User: The target is phosphocarrier protein HPr from Desulfovibrionales: MDTQTNVSETQRQYLTRRVCVVNELGLHARPAARLAQEAQKFSSRILLKAGAQEVDAKSILDILTLAARNGCGLEIMASGEDAAQAVEHLARLFRTKFQEG

The starting nanobody, numbered sequentially along its chain, is: QVQLVESGGGMVQPGGSLRLSCAASGFTVDNFDDSWVRRAPGKGPEWVSTIHSIDGEPSYADSVKGRFTISRDNAKNTLYLQMNSLKPEDTALYYCARVVLYPGGPGRIHWGQGTQVTVSS

This is the structural model for those sequences.
């Protein structure tokens, strides 16, 4: 439970959630677009972290530059009034393979 | 070495159509995402559409859905944007962008120089 509130909290108060890319082609055009569009619905600042690389989850092109492949672990990091809702909603997208289209 | 060159922009009246092209050269990796991004006068960049080189599934910004169609000719390494029912708010400098998914590394973004689309009566 508490592992969701960790690494970023020392400098900014981010809620974090670990997710995995299960899409065969990775976090490519369609899932990246869906992720960004859904992230834009929240007022929180939202980042995606893969290793040392952090990108703006509301920017499709930024998400694409992660090059997150099938099997890649990522952290969703959100800070703001609706951060808990944002983290849960976006984590669900990863679990359901971004089936909206 | 790598290059993206947009063409097909111009002036058109509201309701008109244009087809933009983006010719890619010098790229050796075939796993990439191609996008159209536009920058209207006085505004920041706005994502328009993206298509993946392998599965060919397109995505669109809500503001252009039903009016714009992104496509690729893989044999010619050329990206297209068919723009129908153009509106004055579509006036912008249109760039193509390619994010190349290099083996073992982060994706790298490459930009074209842009082609101007002006929609006015």
């Amino acid at each position: 439970m508490d592992t969701q509130t960790n690494v970023s909290e020392t400098q900014r108060q981010y809620l974090t959630r670990r997710v995995c890319v299960v899409n065969e082609l990775g976090l490519h055009a369609r899932p990246a677009a869906r992720l960004a569009q859904e992230a834009q619905k929240f007022s929180s600042r939202i980042l995606l972290k893969a290793g040392a690389q952090e990108v703006d989850a509301k920017s499709i092109l930024d998400i694409l530059t992660l090059a997150a492949r099938n099997g890649c672990g990522l952290e969703i990091m959100a800070s703001g009034e609706d951060a808990a809702q944002a983290v849960e909603h976006l984590a669900r997208l990863f679990r359901t393979k971004f089936q909206e289209g | 070495q790598v290059q993206l060159v947009e063409s097909g922009g111009g002036m058109v009246q509201p309701g008109g159509s244009l087809r933009l092209s983006c010719a890619a050269s010098g790229f050796t990796v075939d796993n990439f995402d191609d996008s159209w991004v536009r920058r209207a006068p006085g505004k920041g960049p706005e994502w328009v559409s993206t298509i993946h080189s392998i599965d060919g599934e397109p995505s669109y910004a809500d503001s252009v859905k039903g009016r714009f169609t992104i496509s690729r000719d893989n044999a010619k390494n050329t990206l297209y944007l068919q723009m129908n029912s153009l509106k004055p708010e579509d006036t912008a400098l249109y760039y193509c962008a390619r994010v190349v998914l290099y083996p073992g590394g982060p994706g790298r973004i490459h930009w074209g120089q842009g082609t101007q689309v002006t929609v006015s009566s």

All structures and binding outcomes here come from computational prediction rather than measurement.

Would E57Y with S59D leave the nanobody binding HPr any differently?

Model: No, predicted binding is essentially the same. In CDR2, E57 forms a salt bridge with target R30, whereas Y57 finds no lasting partner. Position 59 only skims the target as either serine or aspartate. The salt bridge seems dispensable in this setting, and the starting design remains the incumbent.

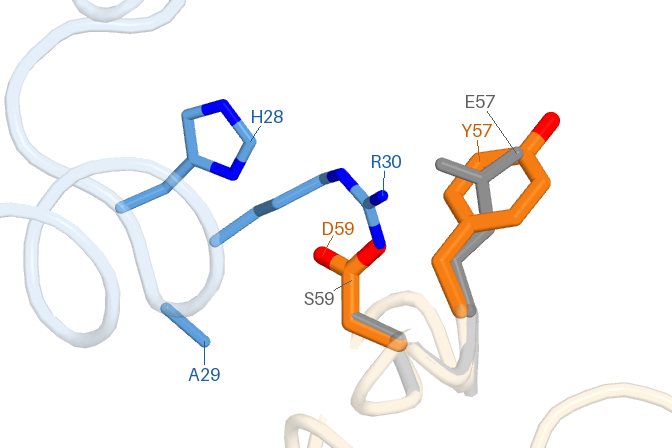
E57Y and S59D near target H28, A29 and R30, with old side chains overlaid in gray, new ones in orange and target residues in blue. In every panel, a dashed line is a polar contact in that particular model; the description keeps to bonds found in a majority of the models.

User: Identify the impact of I109K on binding strength.

Model: Predicted strength is about unchanged. I109 in CDR3 grazes target L61 and T65, while lysine rests against T65 and forms a salt bridge with D62. The cost of drawing those charges out of water may cancel the gain. The edit is not kept.

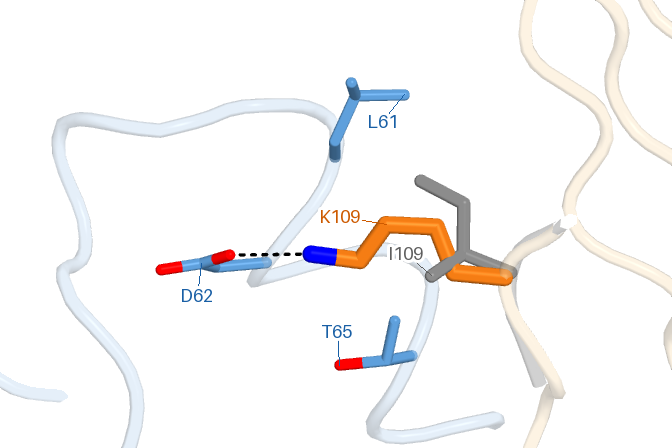
I109K beside target L61, D62 and T65.

User: How does G104N affect the thermodynamic favourability of binding?

Model: It is essentially unaffected in the prediction. This CDR3 position only brushes target R69 with either residue. The neighbouring binder G105 gains a backbone hydrogen bond to R69, to no evident advantage, so the incumbent stays.

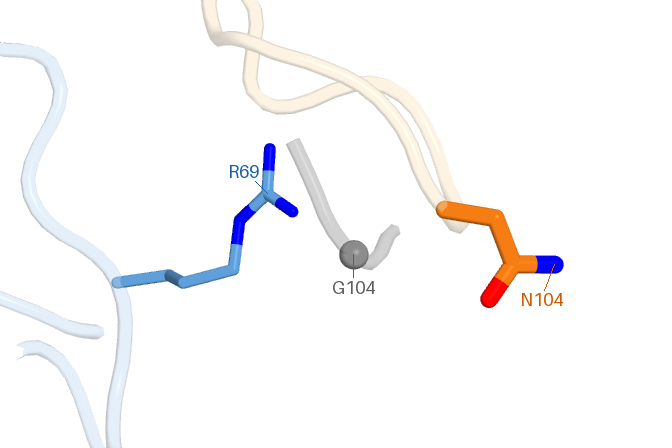
G104N beside target R69.

User: Can you tell me whether T50V with P58T damages the interface?

Model: No, binding is predicted to benefit greatly, and this mutant becomes the incumbent. In CDR2, T50 lies against target A29, and V50 reaches I60 as well. Replacing a hydroxyl with a methyl plausibly suits these two nonpolar helix residues. Position 58 makes no consistent contact before or after, but the edits come together, so neither can take sole credit.

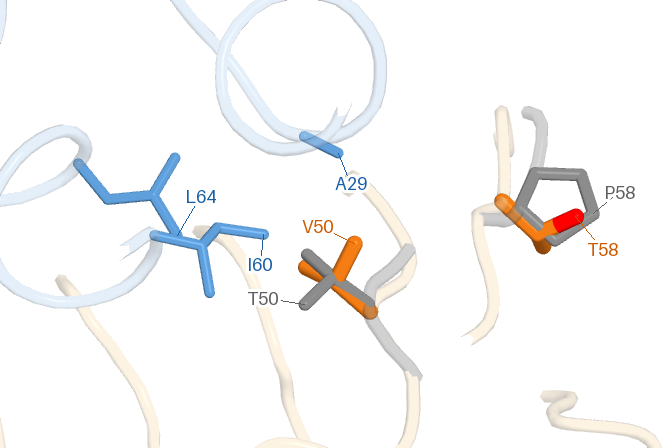
T50V and P58T with target A29, I60 and L64.

User: Rate G107H as a modification to binding.

Model: Harmful, according to the prediction. G107 in CDR3 makes a backbone-to-backbone hydrogen bond with target T65, which histidine trades for packing against T65 and A67. Other contacts shift, and binder Y102 loses its backbone hydrogen bond to target R69. Glycine may allow a close approach that a side chain obstructs, and it is retained.

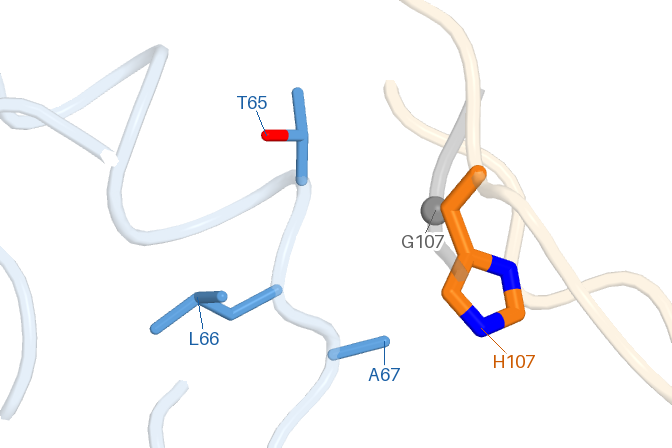
G107H beside target T65, L66 and A67.

User: Would I51Y with I109V bind any differently from the incumbent?

Model: Yes, it is predicted to bind far more weakly, so both edits are dropped. I51 in CDR2 grazes target A29, and tyrosine loses even that. V109 still skims target T65 but no longer L61, and the bond from binder Y102 to target R69 disappears. These modest changes do not readily explain so large a decline.

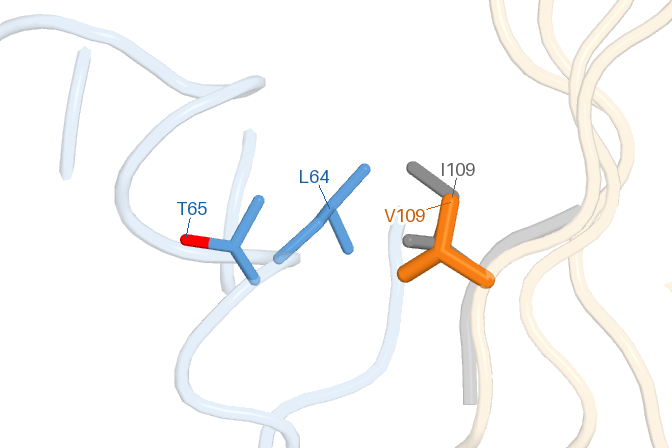
I109V near target L64 and T65, with the old binder overlaid on the new pose.

User: What is the impact of V50T with E57D on binding strength?

Model: Computed strength decreases sharply, and the incumbent stands. T50 keeps target A29 but gives up I60, while binder V99 loses target T65. The shorter D57 preserves the salt bridge with target R30. This fits a preference for valine over threonine at 50, although E57D could share the blame.

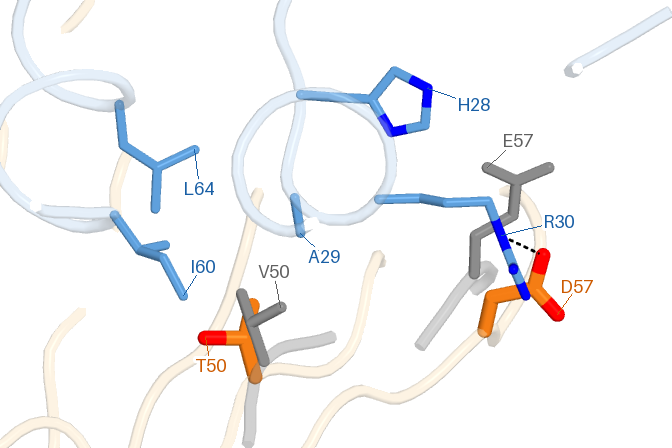
V50T and E57D with target H28, A29, R30, I60 and L64.

User: How is the favourability of binding affected by G105P with G107L?

Model: It goes down steeply in the prediction. P105 loses the glycine's light contact with target A67 and R69, and L107 merely brushes T65, without the backbone bond. Binder D55, V99 and Y102 also lose contacts, though H52 gains one. Replacing both glycines probably restricts the shapes CDR3 can adopt. Neither edit is kept.

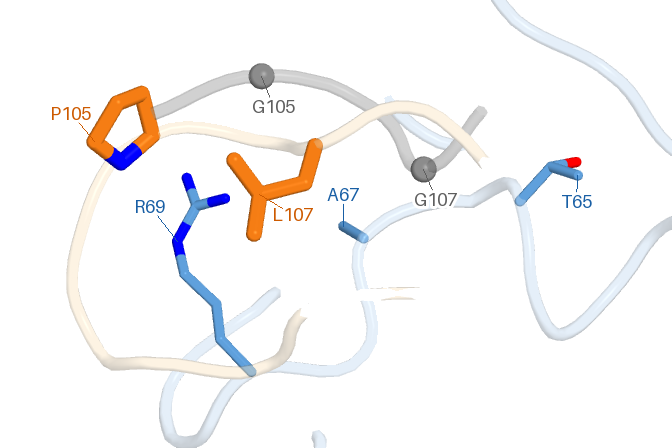
G105P and G107L with target T65, A67 and R69.

User: Does T58F with I109L damage the interface?

Model: No, binding is expected to benefit, making this mutant the incumbent. L109 settles against target L61, which isoleucine only grazed, so leucine's different branching may fit that hydrophobic helix residue better. F58 makes slight contact with target R30, where threonine had no steady partner. This pair alone cannot show which edit matters more.

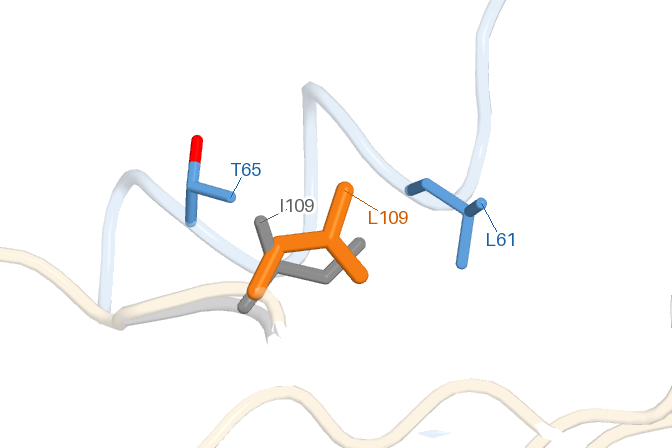
I109L beside target L61 and T65.

User: Rate F58T on its own, with L109 left in place.

Model: Very harmful, the prediction suggests, so F58 stays. This reversal isolates position 58 and indicates that L109 alone does not account for the previous gain. Only a glancing contact with target R30 is lost, too little to explain the size of the effect.

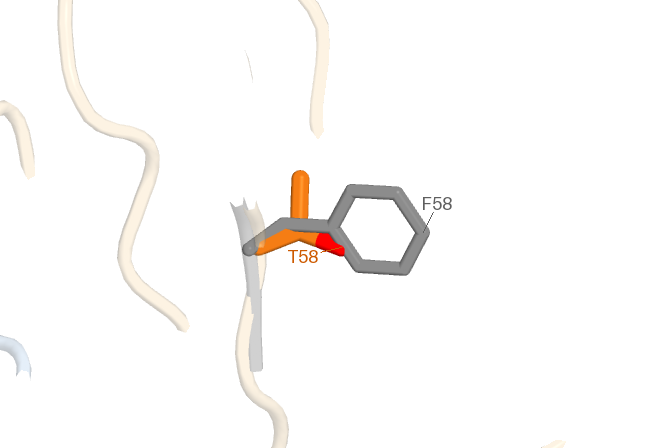
F58T with the old binder overlaid on the new pose and no target residue near enough to draw.

User: Would G104L with G107V change how the nanobody binds?

Model: Yes, modelled binding is weaker, and the incumbent holds. L104 only brushes target R69, as glycine does. V107 leans on target T65 and A67 but lacks the backbone bond to T65. The edits are not separated here, yet all three replacements of G107 so far lose that bond and appear in poorer mutants.

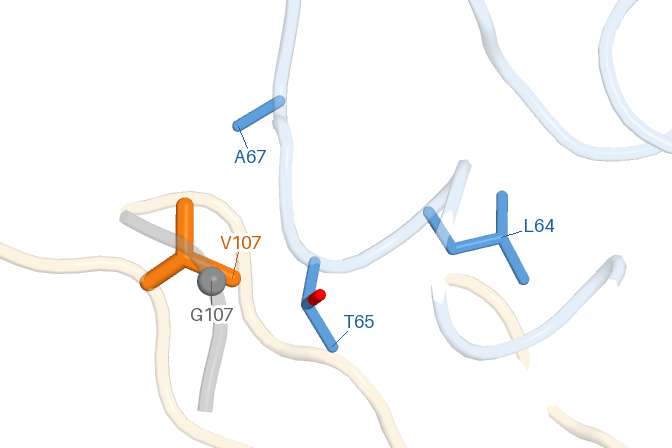
G107V beside target L64, T65 and A67.

User: Identify the impact of D33Y on binding strength.

Model: Predicted strength increases greatly, and this mutant is the new incumbent. D33 in CDR1 hydrogen-bonds to target H28 and the A29 backbone, and touches L64. Tyrosine gives up those bonds and lies against A29 and L64, a nonpolar surface that probably suits a ring better than a charge.

Binder E57 now takes over the bonds to H28 and A29, and binder S35 meets target L61, while binder V50, H52 and D55 lose packing. The gain may reflect this whole rearrangement.

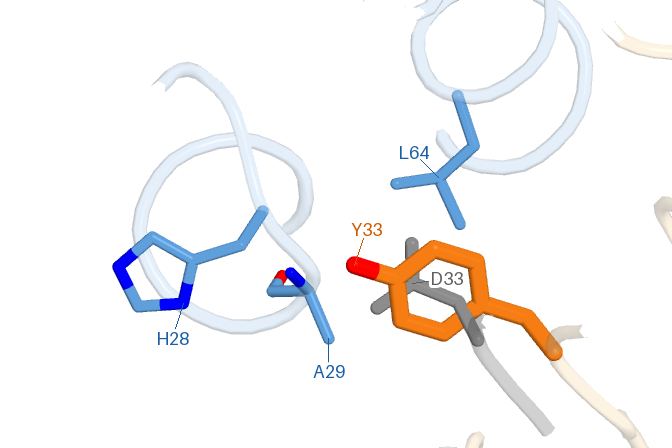
D33Y beside target H28, A29 and L64.

User: With Y33 present, how does F58T affect the favourability of binding?

Model: It is predicted to be about unaffected. F58 now hydrogen-bonds through its backbone to target R30, whereas T58 only skims that residue. The same edit is costly alongside D33, so the rearranged interface seems to depend less on phenylalanine. The incumbent keeps F58.

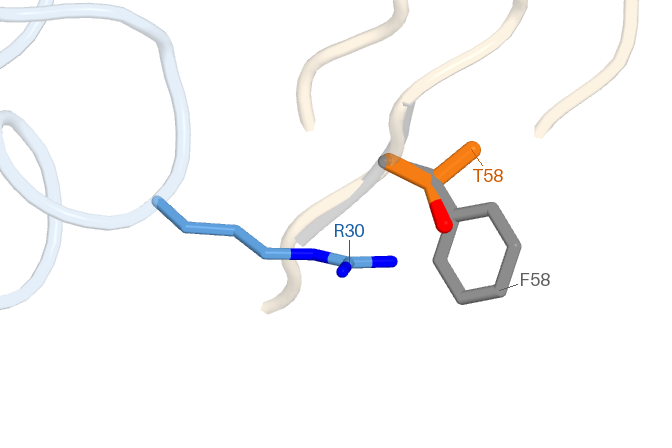
F58T beside target R30.

User: Can you tell me whether V99H damages the interface?

Model: Yes, predicted binding suffers badly. V99 in CDR3 nestles against target L61, L64 and T65. The mutant cannot be placed reliably on the target, so its contacts are unknown. A larger, polar ring probably fits poorly against this mostly hydrophobic helix face, and valine is retained.

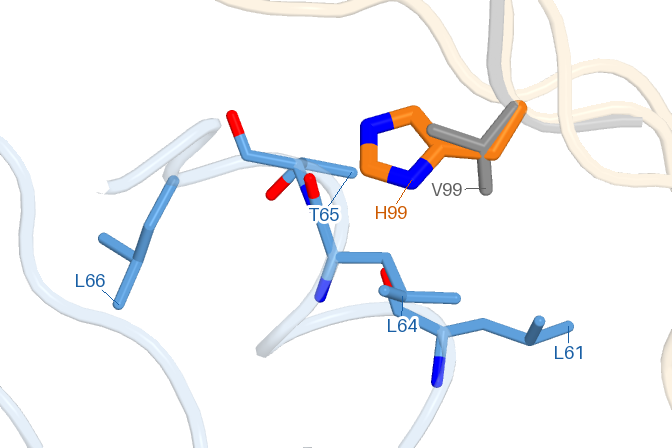
V99H laid onto the earlier design's pose, with target L61, L64, T65 and L66.

User: Rate Y33R together with E57I.

Model: Severely harmful, by prediction, and neither edit is carried forward. No dependable bound arrangement emerges. In the incumbent, Y33 covers target A29 and L64, and E57 hydrogen-bonds to target H28 and the backbone of A29 and R30. Arginine would bring charge to a nonpolar patch, and isoleucine's side chain cannot make those bonds. Either or both could be responsible.

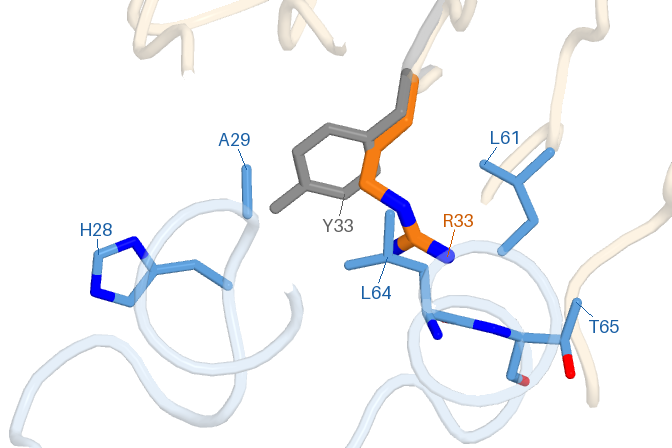
Y33R laid onto the earlier design's pose, with target H28, A29, L61, L64 and T65.

User: Would V50Y with E57H bind any differently from the incumbent?

Model: Yes, far more weakly in the prediction, so the incumbent stays. V50 lightly touches target A29, I60 and L64, whereas Y50 presses on A29 alone. H57 keeps none of the glutamate's contacts with target H28, A29 and R30, and binder F58 loses its backbone bond to R30. Losing that network is a plausible cause, though tyrosine's bulk may contribute.

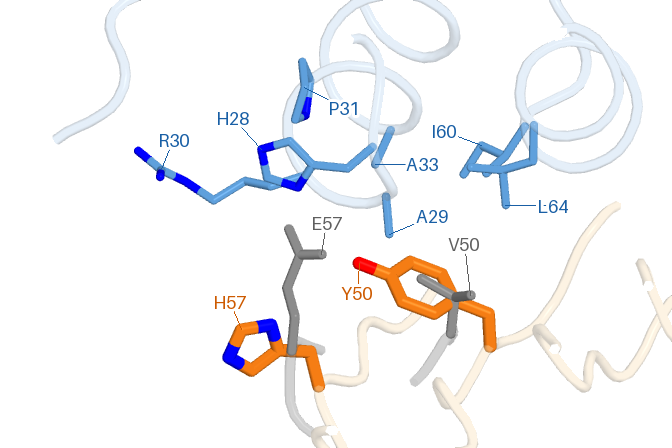
V50Y and E57H with target H28, A29, R30, I60 and L64 among the residues drawn.

User: Which design is best overall?

Model: The best carries D33Y, T50V, P58F and I109L, and is predicted to bind far better than the start: QVQLVESGGGMVQPGGSLRLSCAASGFTVDNFYDSWVRRAPGKGPEWVSVIHSIDGEFSYADSVKGRFTISRDNAKNTLYLQMNSLKPEDTALYYCARVVLYPGGPGRLHWGQGTQVTVSS

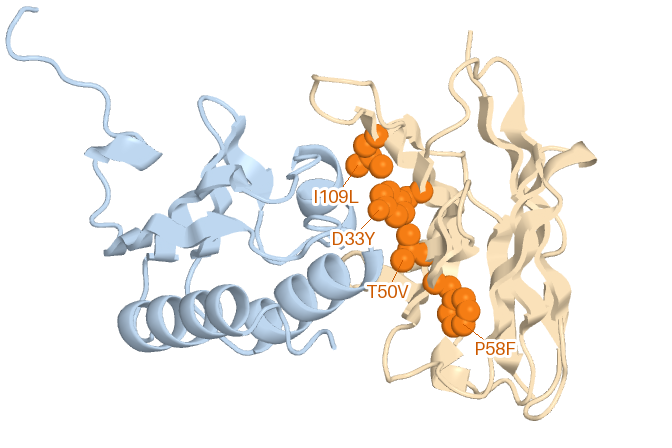
The final complex, with the target pale blue, the binder pale orange and side chains that differ from the start as orange spheres.

User: What does this target want from a binder?

Model: The predictions favour nonpolar cover for its helices. Binder Y33 lies over target A29 and L64, and framework W47 over A33 and I60. Binder V99, L109 and W111 gather around target L61, joined by S35. The preferred side chains are an aromatic at 33 and a compact, nonpolar one at 99 and probably 50. Leucine fits at 109, though its own benefit is unproven, and F58 matters with D33 but little with Y33.

They also favour two polar anchors: glutamate at 57, which alongside Y33 bonds to target H28 and the A29 and R30 backbone, and glycine at 107, whose backbone pairs with that of target T65.

They argue against histidine at 99 and added bulk at 107 and, less certainly because those edits come paired, against arginine at 33, tyrosine at 50 or replacing E57 once Y33 is present. An extra salt bridge to target D62 brings no predicted gain.